User: The target is the small subunit of assimilatory nitrite reductase [NAD(P)H] from Planctomycetota, or possibly one domain of it.

Target sequence: MAEFVTVAKVGDIPPGQGQAFNVSGRMAAVFHNADGTYQAIDDFCPHMGASLAGGYVEDGVVMCPWHAWGFQLCDGAWIDNPKVKVDCFDVRVEGDQIQVRVNAKEE

Starting nanobody, numbered sequentially: QVQLVESGGGLVQAGGSLRLSCAASGSTSGISSMGWYRQAPGKQRDFLAVIFNGGLIFYADSVKGRFTISRDNAKNTAYLQMNSLKVEDTAVYYCAAPDVLDPDLDYWGQGTQVTVSS

Modelled complex:
Amino acid sequence: MAEFVTVAKVGDIPPGQGQAFNVSGRMAAVFHNADGTYQAIDDFCPHMGASLAGGYVEDGVVMCPWHAWGFQLCDGAWIDNPKVKVDCFDVRVEGDQIQVRVNAKEE
Amino acid sequence: QVQLVESGGGLVQAGGSLRLSCAASGSTSGISSMGWYRQAPGKQRDFLAVIFNGGLIFYADSVKGRFTISRDNAKNTAYLQMNSLKVEDTAVYYCAAPDVLDPDLDYWGQGTQVTVSS
Repeated sequence: MAEFVTVAKVGDIPPGQGQAFNVSGRMAAVFHNADGTYQAIDDFCPHMGASLAGGYVEDGVVMCPWHAWGFQLCDGAWIDNPKVKVDCFDVRVEGDQIQVRVNAKEE
Repeated sequence: QVQLVESGGGLVQAGGSLRLSCAASGSTSGISSMGWYRQAPGKQRDFLAVIFNGGLIFYADSVKGRFTISRDNAKNTAYLQMNSLKVEDTAVYYCAAPDVLDPDLDYWGQGTQVTVSS
């Protein structure tokens, strides 16, 4: 398990939006939820490799911008078949810093 | 094993409305979400709207407020109601759905032409 990495300051990611960051060799999509919380998932859509950070977010689901695959932010599950998941990452706010910790990619 | 067929395209004056249909046939338990896309000559295909089996809907910003997606699960059919049409909406409209078991497999219709005249 890697250490937390500062990726942004509070305010850098507008509410309802996400941004992608390289965190310890993995690309993490970090979303600022409307309720003020943050969630992070693997940025790599398993369909065709699109960045999920740029997708539309609604009701806790991010839609991949290329082919409209929806992934739940809470557990990374593909909404059409939850057996397919993207990894979720840990997010915390420390002071004014948004910090992310990624796991090693599983095979 | 799933076939998607679009219908309802045609010629319409600017400001008018059209309703597109996308009928799914074959092994329809193999699809869940259904989406609409369009492609104008010389341009890349654009996402328009998607509806998930549980009712969650996304729209592209360019059509939000003018287009409405819906579905009839008993008929395995998705609809796109297009209001306040503009000349810029002229394109071939496609419906698509991913296979729920094989993430590398997508189903696409052959498309239906929508032409909006000024």

Expert: All structures and binding changes here are computed predictions, not experimental observations.

User: What does p.Ser32Ile/p.Pro98Ser/p.Leu101Phe do to the nanobody?

Expert: It is predicted to impair binding. In the binder, Ser32 hydrogen-bonds to target Asp80, Pro98 rests against target Trp69 and Trp78, and Leu101 grazes target Asn81. Isoleucine cannot make that side-chain bond, and serine offers less nonpolar surface, but the variant has no reliable pose and no single mutation can be blamed.

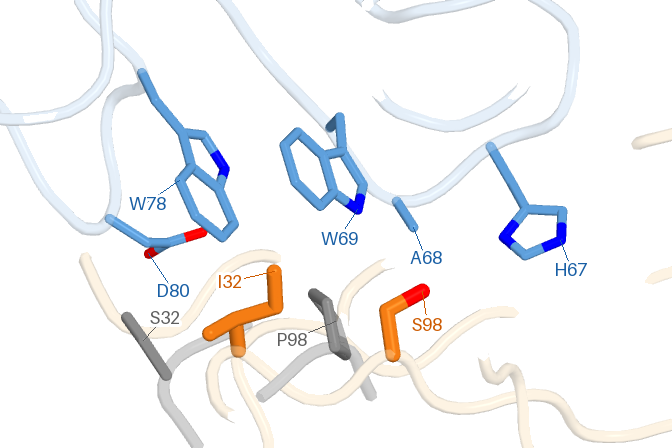
p.Ser32Ile and p.Pro98Ser near target Trp69, Trp78 and Asp80, with old side chains gray, new ones orange and target residues blue. Here and below, any dashes link polar atoms that lie close in one sampled model; the discussion ignores those that don't recur across predictions.

User: What about p.Phe58Met in CDR2?

Expert: It is predicted to be tolerated, with little change. Phe58 lies across target Tyr56, Val57, Glu58, Val61 and Met63. Methionine, also large and nonpolar, reaches all but Val57. Elsewhere, binder Tyr37 gains a hydrogen bond to the target's Ala68 backbone, while binder Phe52 loses target Asp80. The starting design remains the baseline.

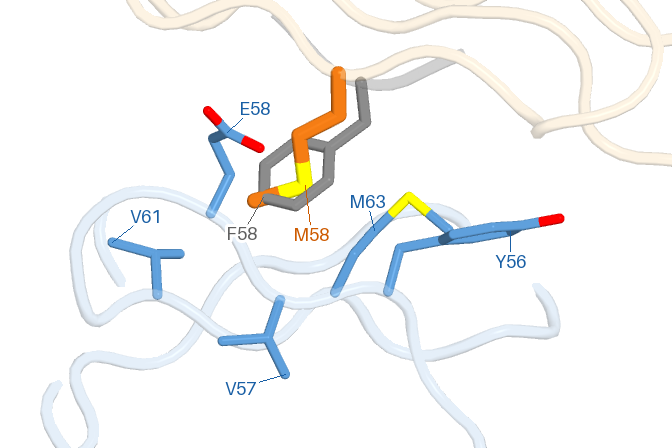
p.Phe58Met beside target Tyr56, Val57, Glu58, Val61 and Met63.

User: And p.Val50Pro?

Expert: Predicted affinity falls. Val50 sits against target Met63 and Ala68, and the proline variant cannot be placed with confidence. Proline lacks a backbone NH and may distort the strand supporting CDR2.

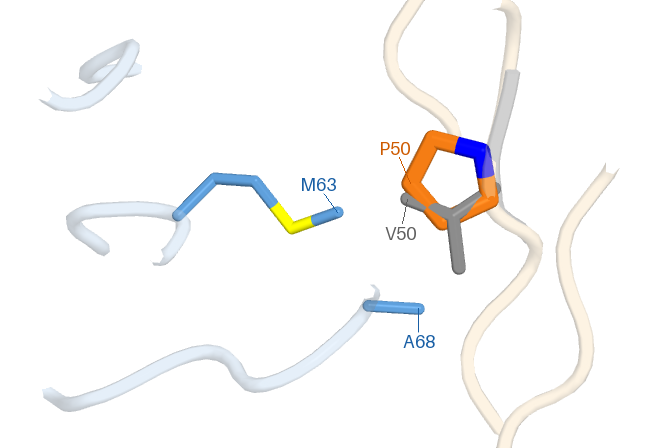
p.Val50Pro beside target Met63 and Ala68.

User: How does p.Ser33Ala/p.Phe58Met/p.Asp104Gln fare?

Expert: It is expected to hurt, and no dependable pose emerges. Alanine removes the hydroxyl from Ser33, which hydrogen-bonds to target Asp80, while binder Asp104 only brushes target His47. Since p.Phe58Met alone is about neutral, suspicion falls on the other mutations or the combination.

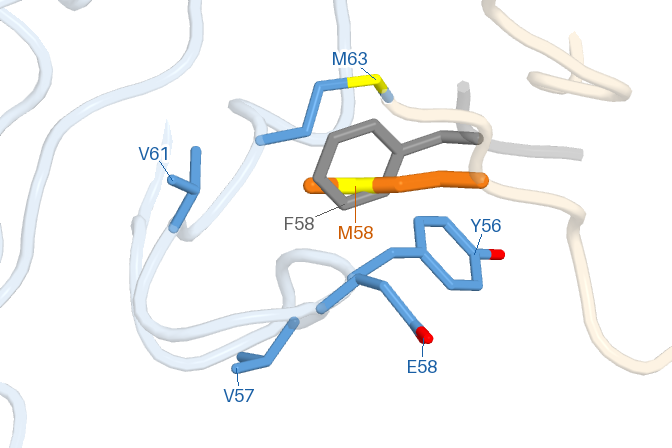
p.Phe58Met with target Tyr56, Val57, Glu58, Val61 and Met63.

User: What happens with p.Val100Ala in CDR3?

Expert: Predicted affinity rises, and this becomes the baseline. Alanine keeps valine's backbone hydrogen bond to target Asn81 and adds contact with target Asp80, while binder Pro103 now meets target Trp78. The smaller side chain may let the loop settle closer.

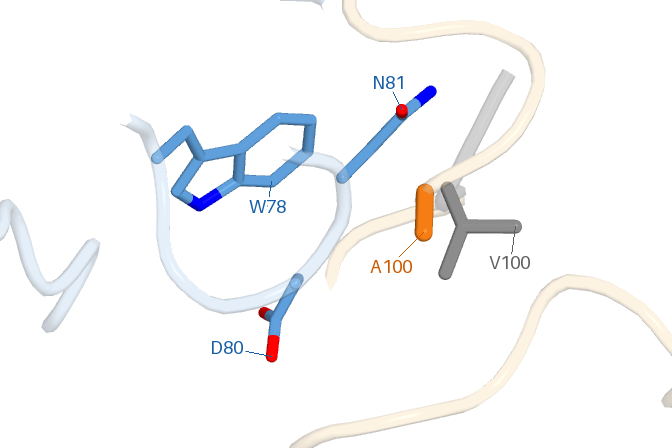
p.Val100Ala near target Trp78, Asp80 and Asn81.

User: And p.Phe52Tyr in CDR2?

Expert: The predicted effect is strongly positive, so it joins p.Val100Ala in the baseline. Phe52 lies against target Gly70, Ile79 and Asp80. Tyrosine gives up Asp80, keeps the others and hydrogen-bonds to the target's Ala68 backbone. The added hydroxyl probably anchors a ring that already fits.

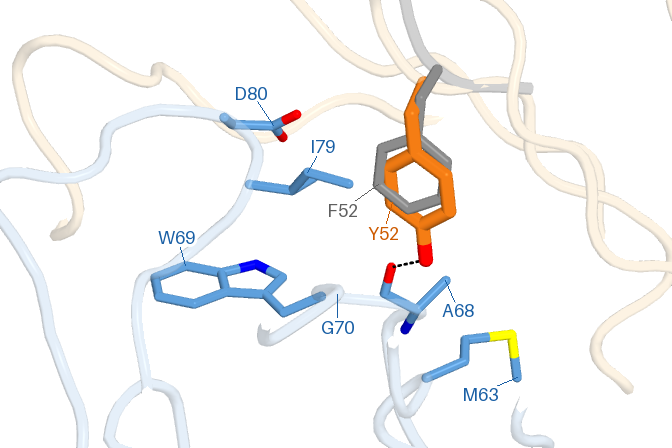
p.Phe52Tyr among target Ala68, Gly70, Ile79 and Asp80.

User: What does p.Phe58Leu do?

Expert: It is expected to hurt badly. Leucine keeps target Tyr56, Glu58 and Met63 but loses Val57 and Val61, and a contact gained between binder Pro103 and target Trp69 does not compensate. Methionine, tolerated earlier, still reaches target Val61, which suggests that reach matters as well as hydrophobicity.

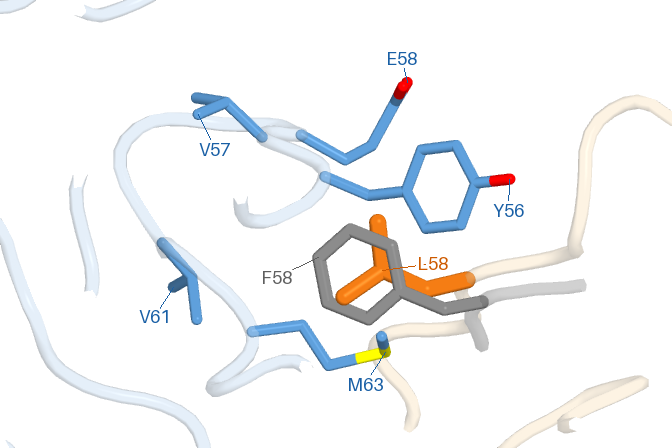
p.Phe58Leu beside target Tyr56, Val57, Glu58, Val61 and Met63.

User: How about p.Tyr52Glu/p.Leu56Tyr/p.Pro98Ala?

Expert: Predicted affinity falls sharply, with no trustworthy pose. Glutamate replaces the Tyr52 ring with a negative charge near target Asp80. Tyrosine adds bulk where binder Leu56 meets target Glu58, Asp59 and Val61, and alanine trims Pro98 beside the target's tryptophans. Any of these could contribute.

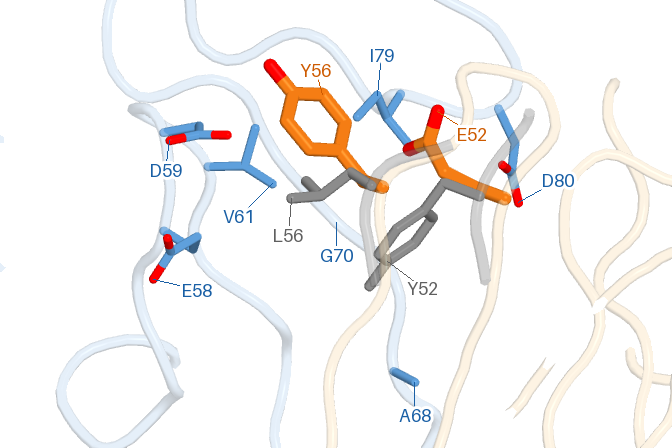
p.Tyr52Glu and p.Leu56Tyr, overlaid on the earlier pose, near target Glu58, Asp59, Val61, Ala68, Gly70 and Ile79.

User: And p.Ser33Tyr/p.Phe58Lys/p.Tyr59Lys?

Expert: This is predicted to be very damaging. Binder Ser33 bonds to target Asp80, Phe58 covers the patch around target Val61 and Met63, and Tyr59 skims target Tyr56. Lysines might seem suited to the target's nearby Glu58, but one replaces a ring on a largely nonpolar surface. The variant's placement is uncertain, and the effects cannot be separated.

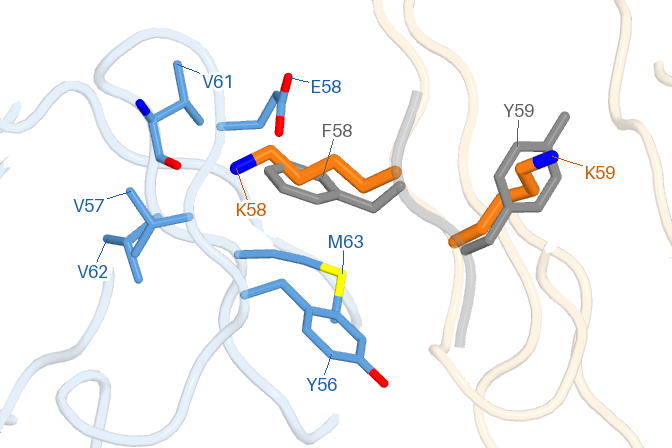
p.Phe58Lys and p.Tyr59Lys, overlaid on the earlier pose, near target Tyr56, Glu58, Val61 and Met63.

User: What about p.Ser33Tyr alone?

Expert: It is predicted to impair binding severely, again without a credible pose. Tyrosine has a hydroxyl too, but probably holds it too far out to replace serine's bond to target Asp80, and its ring may crowd the site. This mutation could suffice to explain the previous step.

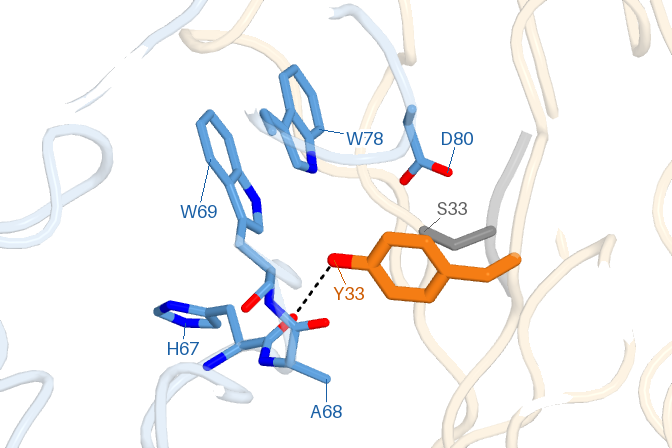
p.Ser33Tyr near target His67, Trp69, Trp78 and Asp80.

User: What does p.Tyr52Ile do?

Expert: The predicted effect is strongly negative. Isoleucine keeps only target Ile79, losing Gly70 and the bond to the Ala68 backbone. Binder Asp61 and Asp106 also lose packing against target Tyr56 and His47, respectively, though binder Pro103 gains target Trp69. A short, branched side chain apparently cannot replace the ring and its hydroxyl.

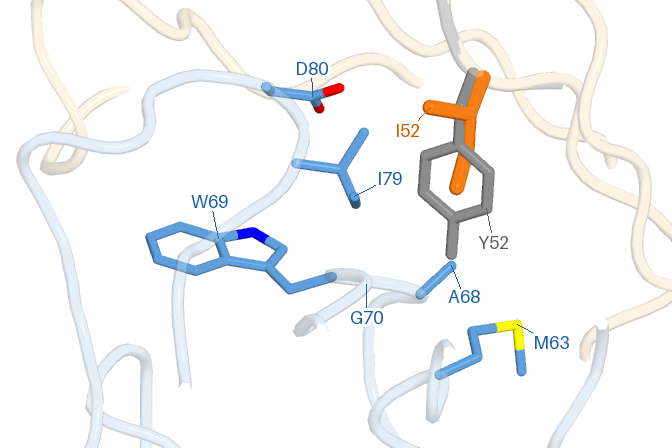
p.Tyr52Ile among target Ala68, Gly70, Ile79 and Asp80.

User: And p.Met34Trp/p.Gly54Thr/p.Tyr59Phe?

Expert: It is expected to help, and all three mutations enter the baseline. Thr54 rests against target Ile79, whereas glycine has no stable contact. Binder position 34 makes no lasting contact either way, and position 59 still only skims target Tyr56. The threonine contact is a plausible reason, but no step isolates it.

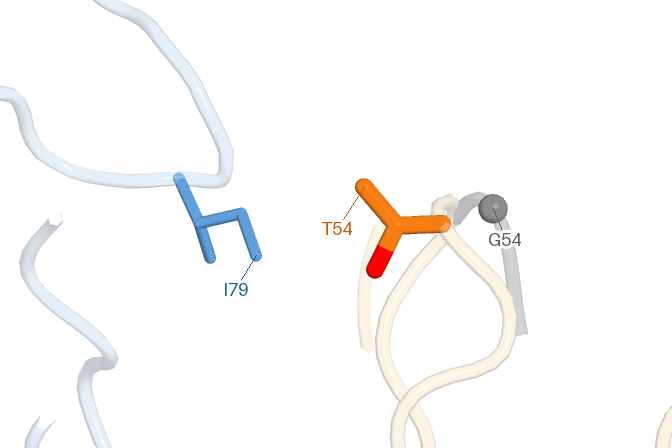
p.Gly54Thr beside target Ile79.

User: How does p.Phe58Asp fare?

Expert: Predicted affinity falls steeply, and the model finds no convincing pose. Aspartate is probably too short and polar to cover target Val61 and Met63 as the ring does, and target Glu58 may repel it.

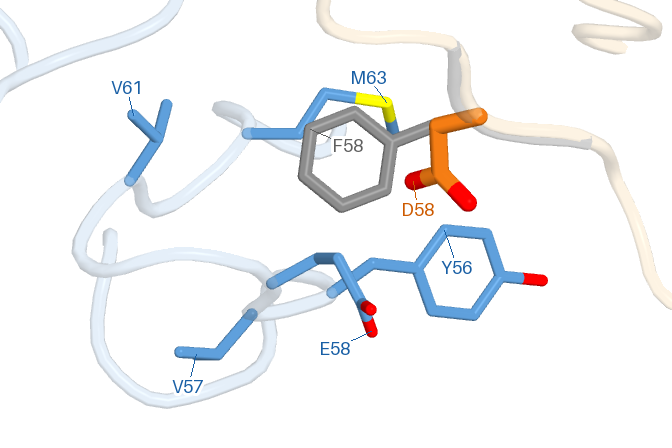
p.Phe58Asp, overlaid on the earlier pose, near target Tyr56, Glu58, Val61 and Met63.

User: What about p.Ser32His/p.Phe58Val/p.Asp106Asn?

Expert: It is predicted to be highly damaging. His32 stays against target Asp80, now bonding to its backbone. Val58 retains only target Tyr56 and Met63. Asn106 loses aspartate's hydrogen bond to target His47 and merely grazes His47, His67 and Trp69. The shrunken contact at binder position 58 echoes the leucine result, though the blame may be shared.

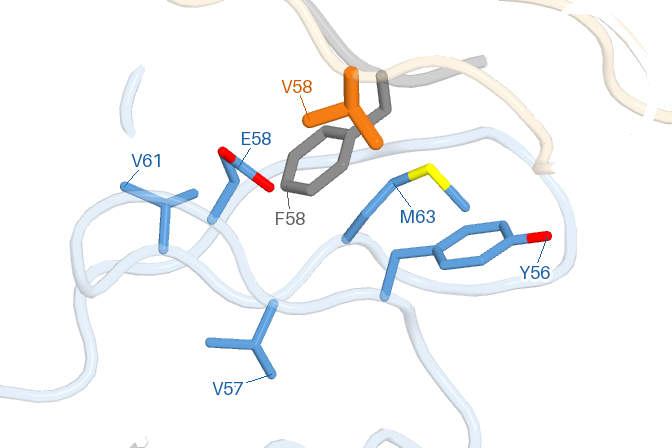
p.Phe58Val beside target Tyr56, Val57, Glu58, Val61 and Met63.

User: And p.Ser32Ile/p.Tyr52Lys/p.Asp99Ile?

Expert: It is expected to hurt greatly, and the pose is unresolved. The mutations remove the binder hydroxyls at Ser32 and Tyr52, which bond to target Asp80 and Ala68, while binder Asp99 has only glancing contact with target Trp78. Losing those bonds is a likely cause, though neither is tested alone here.

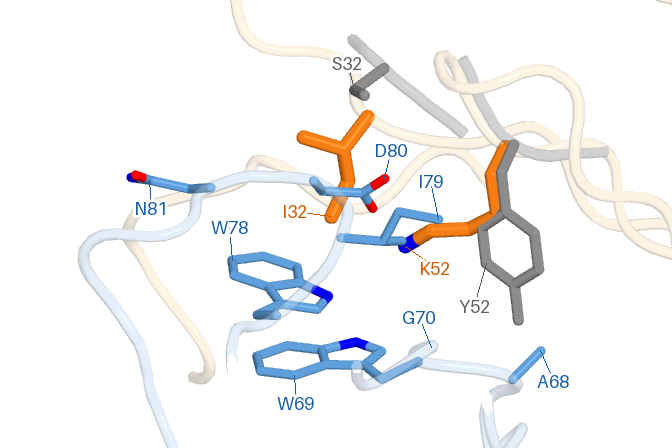
p.Tyr52Lys and p.Ser32Ile, overlaid on the earlier pose, near target Ala68, Gly70, Ile79 and Asp80.

User: What does p.Ala100Phe do?

Expert: The predicted effect is negative. Phenylalanine keeps alanine's contact with target Asp80 and backbone bond to Asn81, and adds packing against target Trp78 and Asn81. However, binder Ser32 stops nestling against target Asp80. Alanine outperforms both valine and phenylalanine, suggesting that bulk here disturbs the surrounding fit despite extra contacts.

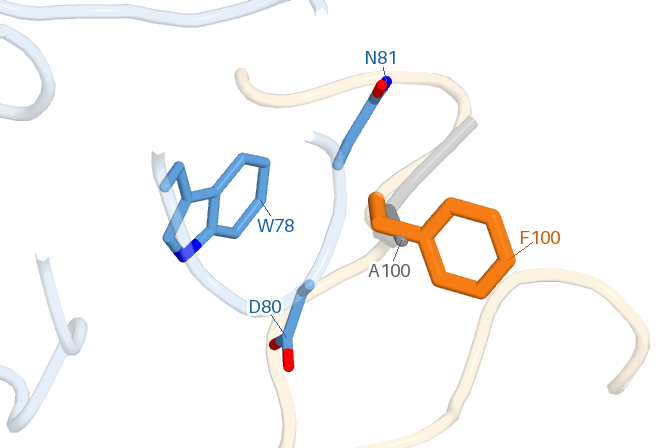
p.Ala100Phe near target Trp78, Asp80 and Asn81.

User: Which design is best overall?

Expert: The baseline carrying p.Met34Trp/p.Phe52Tyr/p.Gly54Thr/p.Tyr59Phe/p.Val100Ala. Its predicted affinity is far above the starting design's, and its interface is modelled with confidence.

Final sequence: QVQLVESGGGLVQAGGSLRLSCAASGSTSGISSWGWYRQAPGKQRDFLAVIYNTGLIFFADSVKGRFTISRDNAKNTAYLQMNSLKVEDTAVYYCAAPDALDPDLDYWGQGTQVTVSS

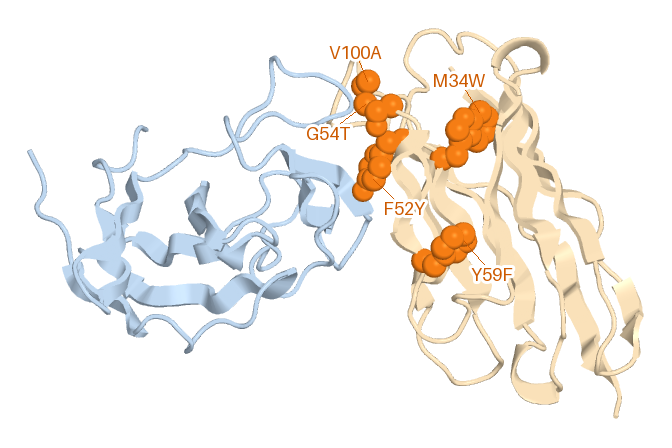
The final complex, with the target pale blue, the binder pale orange and side chains that differ from the start as orange spheres.

User: What does this target want from a binder?

Expert: The predictions favor tyrosine at binder position 52, with its ring against target Gly70 and Ile79 and a hydrogen bond to the Ala68 backbone. Binder position 58 needs a large nonpolar side chain spanning target Tyr56, Val61 and Met63: phenylalanine, or methionine on the evidence of the starting design. Around target Asp80 and Asn81, small residues are favored, namely the binder's hydrogen-bonding Ser32 and Ser33 and its Ala100.

The modelled interface also includes binder Phe47, Val50 and Leu56 beside the position 58 patch, Pro98 and Pro103 against the target's tryptophans, Thr54 against target Ile79, and hydrogen bonds from binder Tyr37, Asp61 and Asp106 to target His67, Tyr56 and His47, respectively. Most of these are not tested individually.

The predictions argue against proline at binder position 50, bulk at 33 or 100, loss of the ring at 52, and shorter or charged side chains at 58.